The binder in this example covers a largely hydrophobic surface on a DUF2283 domain-containing protein from a Thermoprotei archaeon, formed by several β-strands, their loops and an adjoining helical stretch. It is a 78-residue minibinder that lays an N-terminal loop and its first two helices across this surface. All structures and effects described here are computed, and none comes from a binding experiment.

Target sequence: MRVMYDNRHDILYLIFKEDHAHDTVEVCEDVYVEFNERGEVIGIEIWRASELIIRPIVSEIAKEIQSFLVKVNKINK

Starting binder: RKRKKKLDLTEEQIEEIAEVVVAFAKLGGSKAVTIGVKLVLAASPEQAEQIMRKVEEKLGEKDPEILERLRRVYRRLQ

A model of the two together, with the target as the first chain:
Amino acid sequence: MRVMYDNRHDILYLIFKEDHAHDTVEVCEDVYVEFNERGEVIGIEIWRASELIIRPIVSEIAKEIQSFLVKVNKINK
Amino acid sequence: RKRKKKLDLTEEQIEEIAEVVVAFAKLGGSKAVTIGVKLVLAASPEQAEQIMRKVEEKLGEKDPEILERLRRVYRRLQ
Repeated sequence: MRVMYDNRHDILYLIFKEDHAHDTVEVCEDVYVEFNERGEVIGIEIWRASELIIRPIVSEIAKEIQSFLVKVNKINK
Repeated sequence: RKRKKKLDLTEEQIEEIAEVVVAFAKLGGSKAVTIGVKLVLAASPEQAEQIMRKVEEKLGEKDPEILERLRRVYRRLQ
């Protein structure tokens, strides 16, 4: 599985198979599934990925970095 | 309520989705958990249960609070 982020449209792609997307179906809010002509699942799109997935992850990482900096150096400012 | 197309997944895809759900639950907070569960529920009921069993196996005793949160959301959105 390959993971790709389209920052222009804010879509996280989970790619199971490199194939032509014949159909794309919304399975729930912000989640779409891509099918090939044979009806096989080839990919998943998560829309608004920055808000739903990426920003929460980055926020947790940032907390870890800030905690480390405070601990090591007593950052002057 | 039949209008949404249910996924028919391979065993490999079931495993990969379970790993994605675990990653979202460990790293992404409540919003990512909700998206992960919505992804699971897009599969047929049988495959959704298969995915959840693999998620439970991967989280197990290491992350019981995360697993409980996933289970609560799963039941709520069914």

Each round makes one or more substitutions in the template, the best design so far, and compares the variant with it. Substitutions always refer to the binder.

In round 1, Lys5His/Leu39Gln is predicted to be deleterious. In the template, Lys5 of the binder's N-terminal loop lies against target Val25 and Phe35, while Leu39 on helix 2 rests on target Ile44. The variant has no reliably modelled binding position, so its contacts cannot be read. A polar amide is plausibly a poor partner for isoleucine, but the effects of the two substitutions cannot be separated.

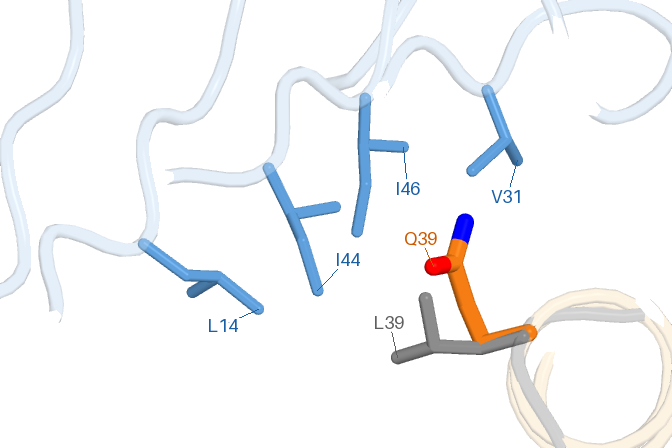
Leu39Gln near target Leu14, Val31, Ile44 and Ile46, with the variant laid onto the earlier pose; in close-ups the old side chain is gray, the new one orange and target residues blue. Dashes in these pictures mark polar contacts in a single prediction; only those that persist from model to model count as bonds in the text.

Round 2 makes Glu16His, and computed binding goes down. Glu16, on helix 1, lies against target Met1 and Phe16 and forms a hydrogen bond to the Met1 backbone. With histidine, the placement of the binder becomes uncertain. One possible reading is that the starting design relies on this hydrogen bond, which a ring of different reach may not reproduce.

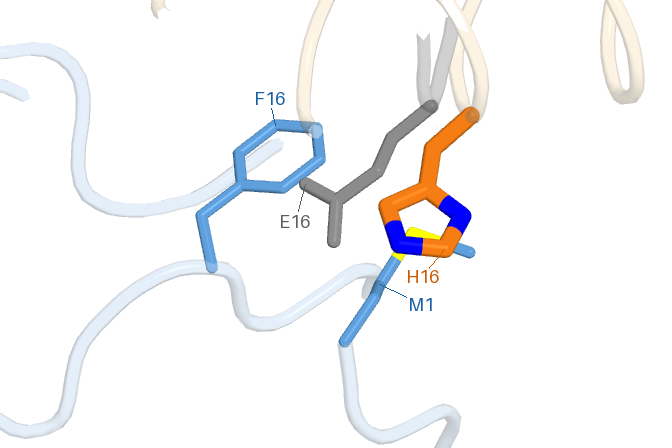
Glu16His beside target Met1 and Phe16.

Ala32Tyr, in round 3, scores below the template. The methyl group of Ala32 on helix 2 only grazes Leu52 and Ile53 of the target's helical stretch. The tyrosine variant yields no dependable model of the complex, perhaps because a large, rigid ring needs more room than this site offers.

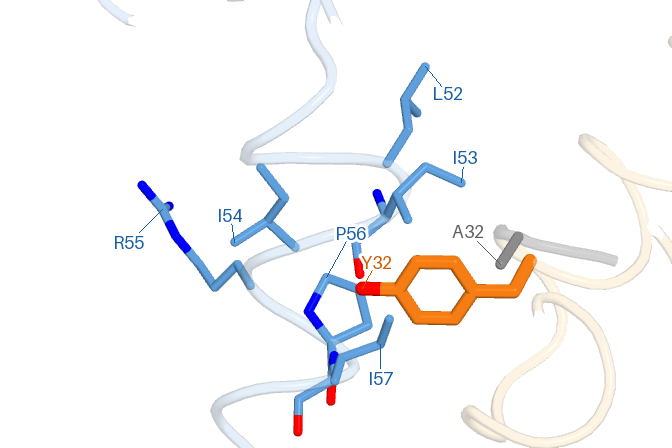
Ala32Tyr near target Leu52, Ile53, Pro56 and Ile57, with the variant laid onto the earlier pose.

With Leu7Met in round 4, predicted affinity rises. Leu7, in the N-terminal loop, contacts target Val33 and Phe35; methionine keeps Val33 and reaches Val41 in place of Phe35. Binder Lys5 also gains a salt bridge to target Asp23. Methionine is hydrophobic but unbranched and flexible, which may let the loop settle more comfortably on the strands. This variant becomes the template.

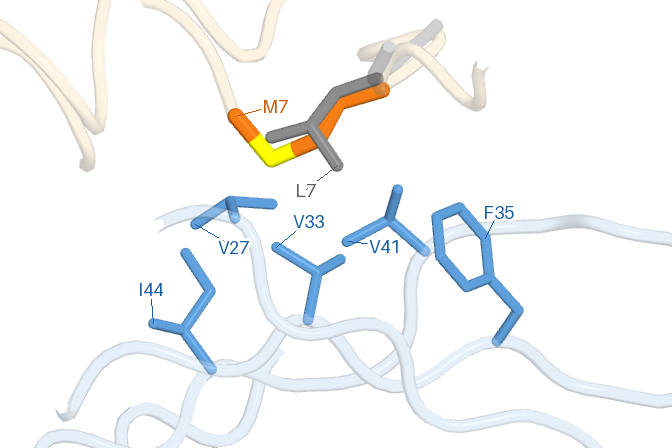
Leu7Met among target Val27, Val33, Phe35, Val41 and Ile44.

Round 5 introduces Lys4Arg, which is predicted to be neutral. Neither side chain makes a lasting contact with the target from this loop position, and both are positively charged, so little changes at the interface. The template keeps Lys4.

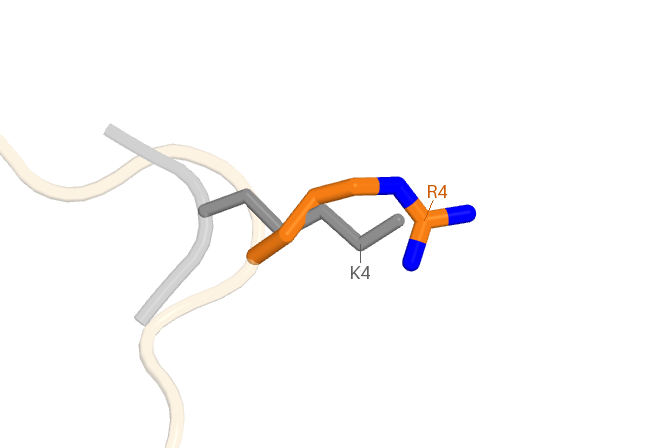
Lys4Arg, with no target residue near enough to be drawn.

In round 6, Phe24Val makes computed binding drop sharply. Phe24 projects from helix 1 onto target Leu12 and Ile46, and the valine variant cannot be placed with any certainty. Valine is also hydrophobic, but it is much shorter and favors a helix less. It probably leaves empty the space that the ring filled, a reminder that a nonpolar site selects for size as well as chemistry.

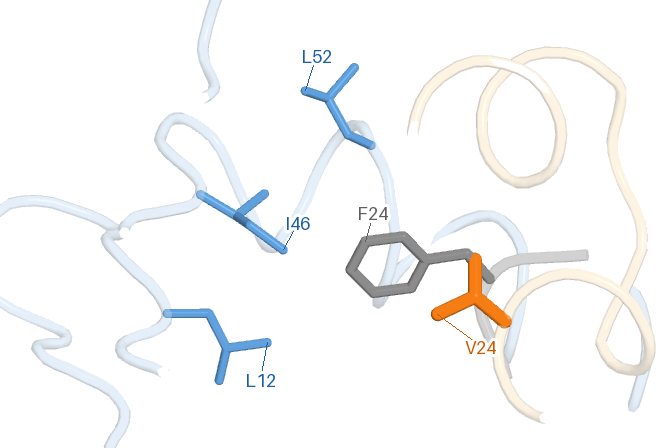
Phe24Val facing target Leu12, Ile46 and Leu52.

Gln13Ser/Ala48Gln, in round 7, is predicted to be advantageous. Gln13 on helix 1 lies against target Phe16 and hydrogen-bonds to the backbone of Val41. Serine preserves that bond and sits against Val41 itself, while position 48, on helix 3, has no stable target contact in either form. The binder also shifts: its Met7 and Leu9 leave target Val41 for Phe35, Met7 adds Val25, and Lys5 gives up Phe35. A shorter hydrogen-bonding side chain may permit this reseating, although an indirect contribution from Gln48 cannot be excluded. Both substitutions enter the template.

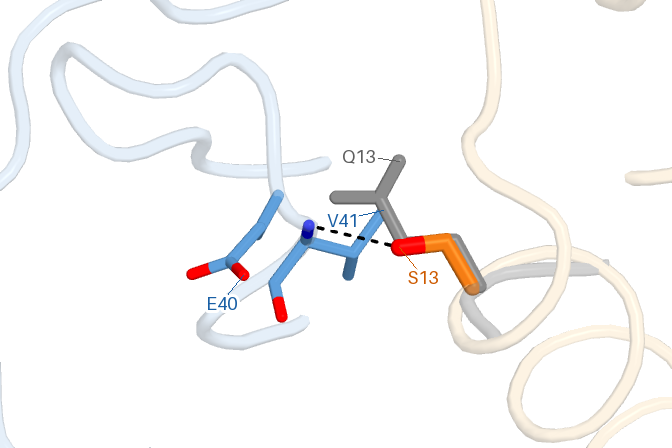
Gln13Ser beside target Glu40 and Val41, with the old binder laid onto the new pose.

Round 8 applies Lys4Arg to the new template, and the two score about level. Lys4 now brushes the target segment from Glu26 to Glu29, whereas arginine holds no persistent contact. Nearby acidic residues evidently do not guarantee a salt bridge from a loop. The substitution is not retained.

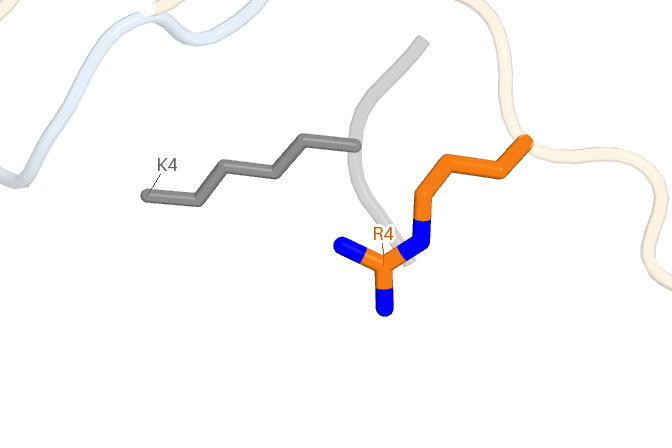
Lys4Arg with the old binder laid onto the new pose and no target residue close enough to show.

For Leu9Trp/Phe24Met in round 9, predicted affinity falls. Loop residue Leu9 rests on target Phe35, but tryptophan lies on Phe16 and Val41 instead. Phe24 spans target Leu14, Ile46 and Ile53, of which methionine retains only Ile53. The binder moves, and its Thr10 meets target Glu40, but Ser13 loses its hold on Val41, hydrogen bond included, and Glu12 loses a salt bridge to target Lys17. Either a bulky indole displacing the binder or thinner packing at position 24 could be responsible.

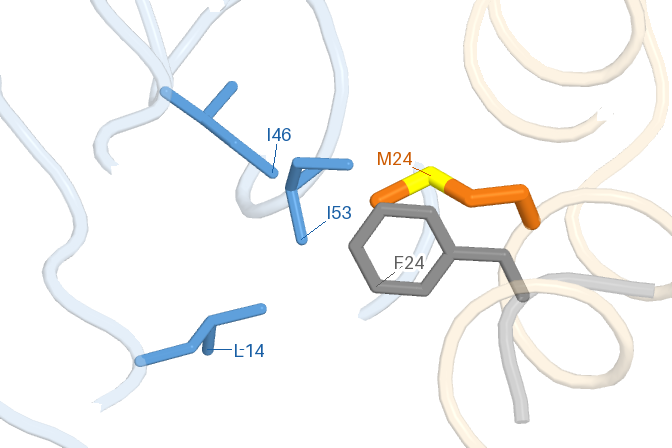
Phe24Met with target Leu14, Ile46 and Ile53.

In round 10, Glu12Lys/Lys31Leu is predicted to be damaging. Glu12 on helix 1 pairs with target Lys17, though it also lies near the like-charged Glu40. Lysine at this position engages neither steadily. On helix 2, leucine contacts target Leu52 just as Lys31 does, so it gains no new partner. The charge reversal and the loss of a charged group at position 31 are both possible causes.

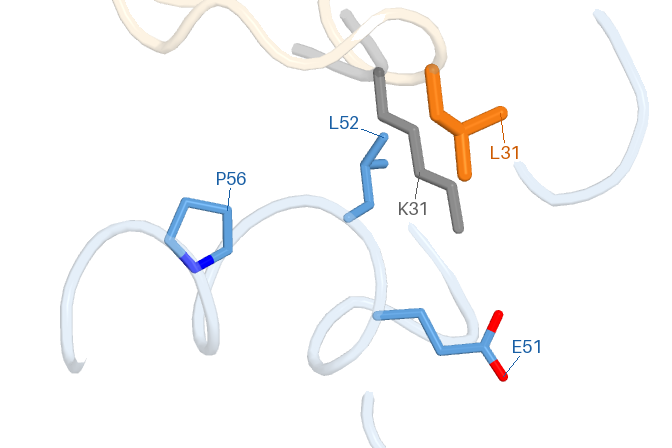
Lys31Leu near target Glu51, Leu52 and Pro56.

Round 11 combines Glu12Ala/Val20Ser, and the variant scores below the template. Alanine removes both the salt bridge to target Lys17 and the unfavorable approach to Glu40. Val20, on helix 1, nestles against target Leu14, Phe16 and Ile44, whereas serine makes only glancing contact with these and Met1. Binder Ile17 picks up target Val41, without making good the loss. A small hydroxyl side chain seems ill suited to this nonpolar patch, though its effect is not isolated.

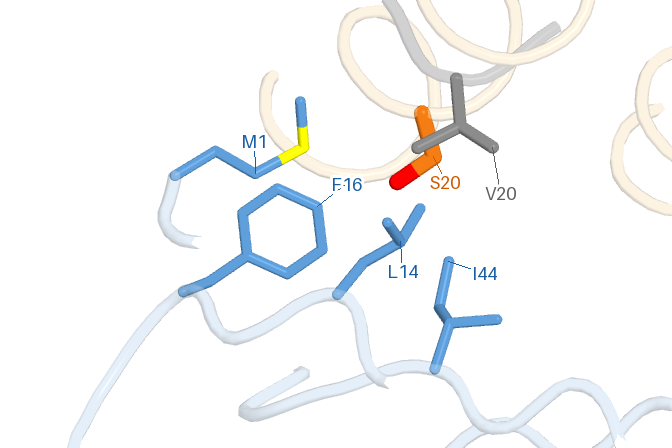
Val20Ser among target Met1, Leu14, Phe16 and Ile44.

Leu9Ile, in round 12, is predicted to be strongly deleterious. Leu9 lies on target Phe35, and with its isomer no trustworthy binding arrangement emerges. Isoleucine branches at the β-carbon, next to the backbone, and may alter the loop's path or meet the aromatic ring badly. Together with the tryptophan variant, this suggests that shape matters here beyond hydrophobicity.

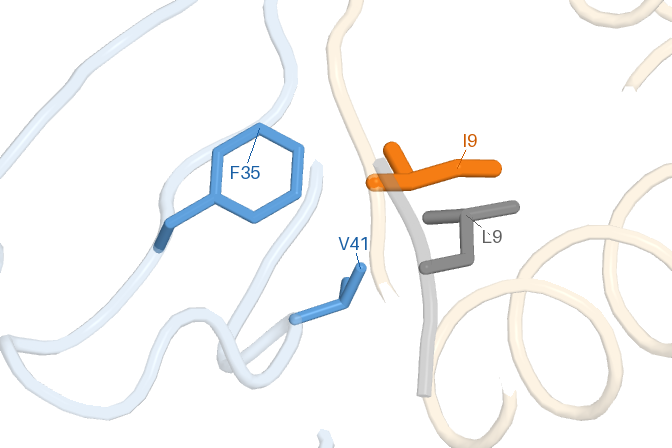
Leu9Ile beside target Phe35 and Val41.

In round 13, Glu16Asp/Phe24Tyr lowers predicted affinity steeply. In the template, Glu16 lies along target Phe16, and Phe24 covers Leu14, Ile46 and Ile53. The variant's position on the target is unresolved. Tyrosine would bring a hydroxyl group among aliphatic side chains that cannot hydrogen-bond to it, while aspartate is shorter than glutamate and a poorer helix former. Either or both may contribute.

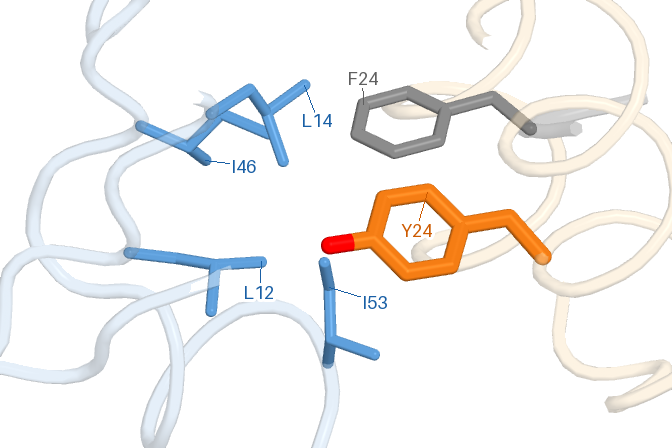
Phe24Tyr with target Leu12, Leu14, Ile46 and Ile53.

Round 14 pairs Lys4Arg/Glu16His, and computed binding goes up. Arg4 has no steady contact where Lys4 skimmed target Glu26 to Glu29. His16 lies against target Phe16, as the glutamate did, and binder Glu12 loses its salt bridge to Lys17, which therefore appears dispensable. Since Lys4Arg alone was neutral on this template, the gain points to histidine or to the combination.

The contrast with round 2 is instructive. Glu16 then made a hydrogen bond to target Met1, but in this template it has no such bond to lose, and an imidazole ring may be the better neighbor for phenylalanine. Both substitutions are carried forward.

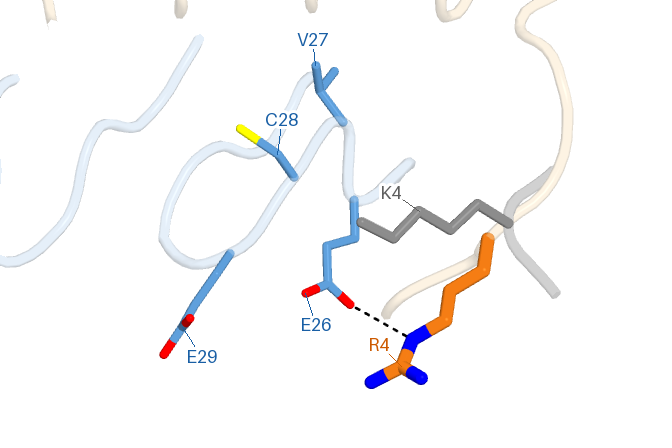
Lys4Arg near target Glu26, Val27, Cys28 and Glu29.

Ala32Val, in round 15, is predicted to be beneficial. Alanine only just reaches target Ile53, whereas valine fits firmly against it, and binder Lys31 lets go of Leu52. Set beside the tyrosine of round 3, this suggests a small gap that accepts modest added bulk but not a large ring. Val32 joins the template.

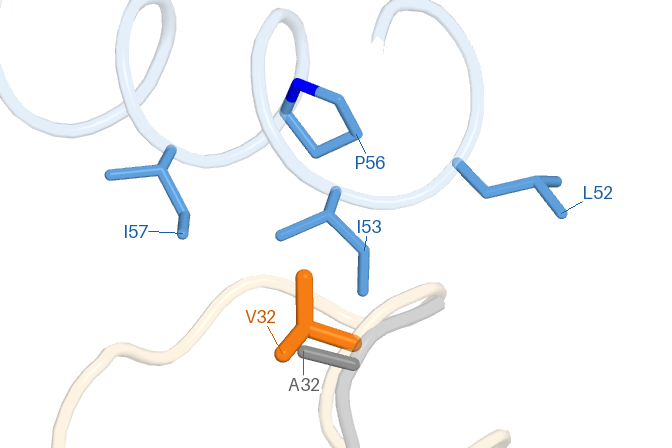
Ala32Val facing target Leu52, Ile53, Pro56 and Ile57.

In round 16, Glu15Asp/Gly29Ala scores above the template. Position 15, on helix 1, has no lasting target contact with either acid. Gly29, in the loop between helices 1 and 2, scarcely reaches target Glu60, but alanine sets its methyl group on Pro56, and binder Val32 extends its contact to Ile57. The added packing, and perhaps a stiffer loop, offer a likely explanation, although Asp15 is not tested separately. Both are kept.

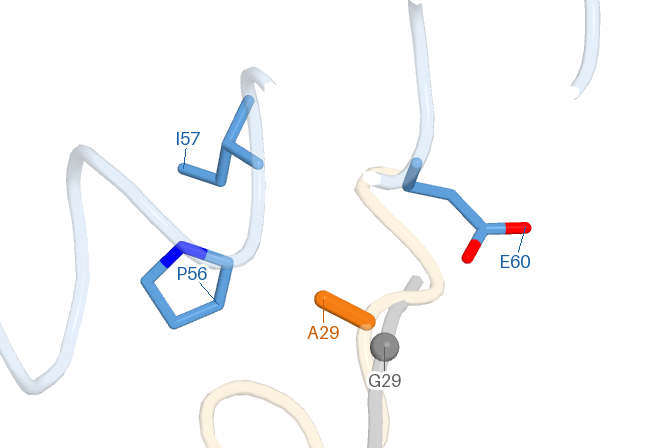
Gly29Ala near target Pro56, Ile57 and Glu60.

This variant is the best design overall. It carries Lys4Arg/Leu7Met/Gln13Ser/Glu15Asp/Glu16His/Gly29Ala/Ala32Val/Ala48Gln, scores far above the starting binder and has a confidently predicted interface.

Final binder: RKRRKKMDLTEESIDHIAEVVVAFAKLGASKVVTIGVKLVLAASPEQQEQIMRKVEEKLGEKDPEILERLRRVYRRLQ

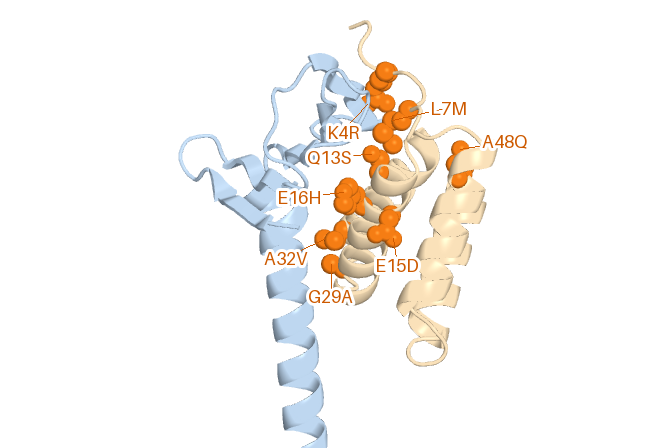
The whole final complex, with the target pale blue, the binder pale orange and side chains that differ from the start shown as orange spheres.

Against this target, the predictions favor a continuous, closely fitted nonpolar face. At its center, binder position 24 prefers phenylalanine over target Leu14, Ile46 and Ile53, with valine at position 20 against Leu14, Phe16 and Ile44. Leu39 on target Val27 and Ile44, and Ile35 on Val31, continue that face. The N-terminal loop does best with flexible methionine at position 7, across target Val25, Val33 and Phe35, and leucine at position 9 on Phe35. Toward the target's helical stretch, small hydrophobic side chains are favored: alanine at 29 on Pro56, and valine at 32 on Ile53 and Ile57.

Among the binder's polar residues, the models favor Ser13, hydrogen-bonded to the backbone of target Val41, and His16 against Phe16, the latter only in the later template. Arg4 lies on target Glu26 and Cys28 in the final model but brought no gain alone, and salt bridges appear secondary to fit. The predictions argue against shrinking position 24, branching next to the backbone at position 9, or placing a large ring at 32. Less firmly, because these changes came in pairs, they also disfavor polar groups at positions 20, 24 and 39.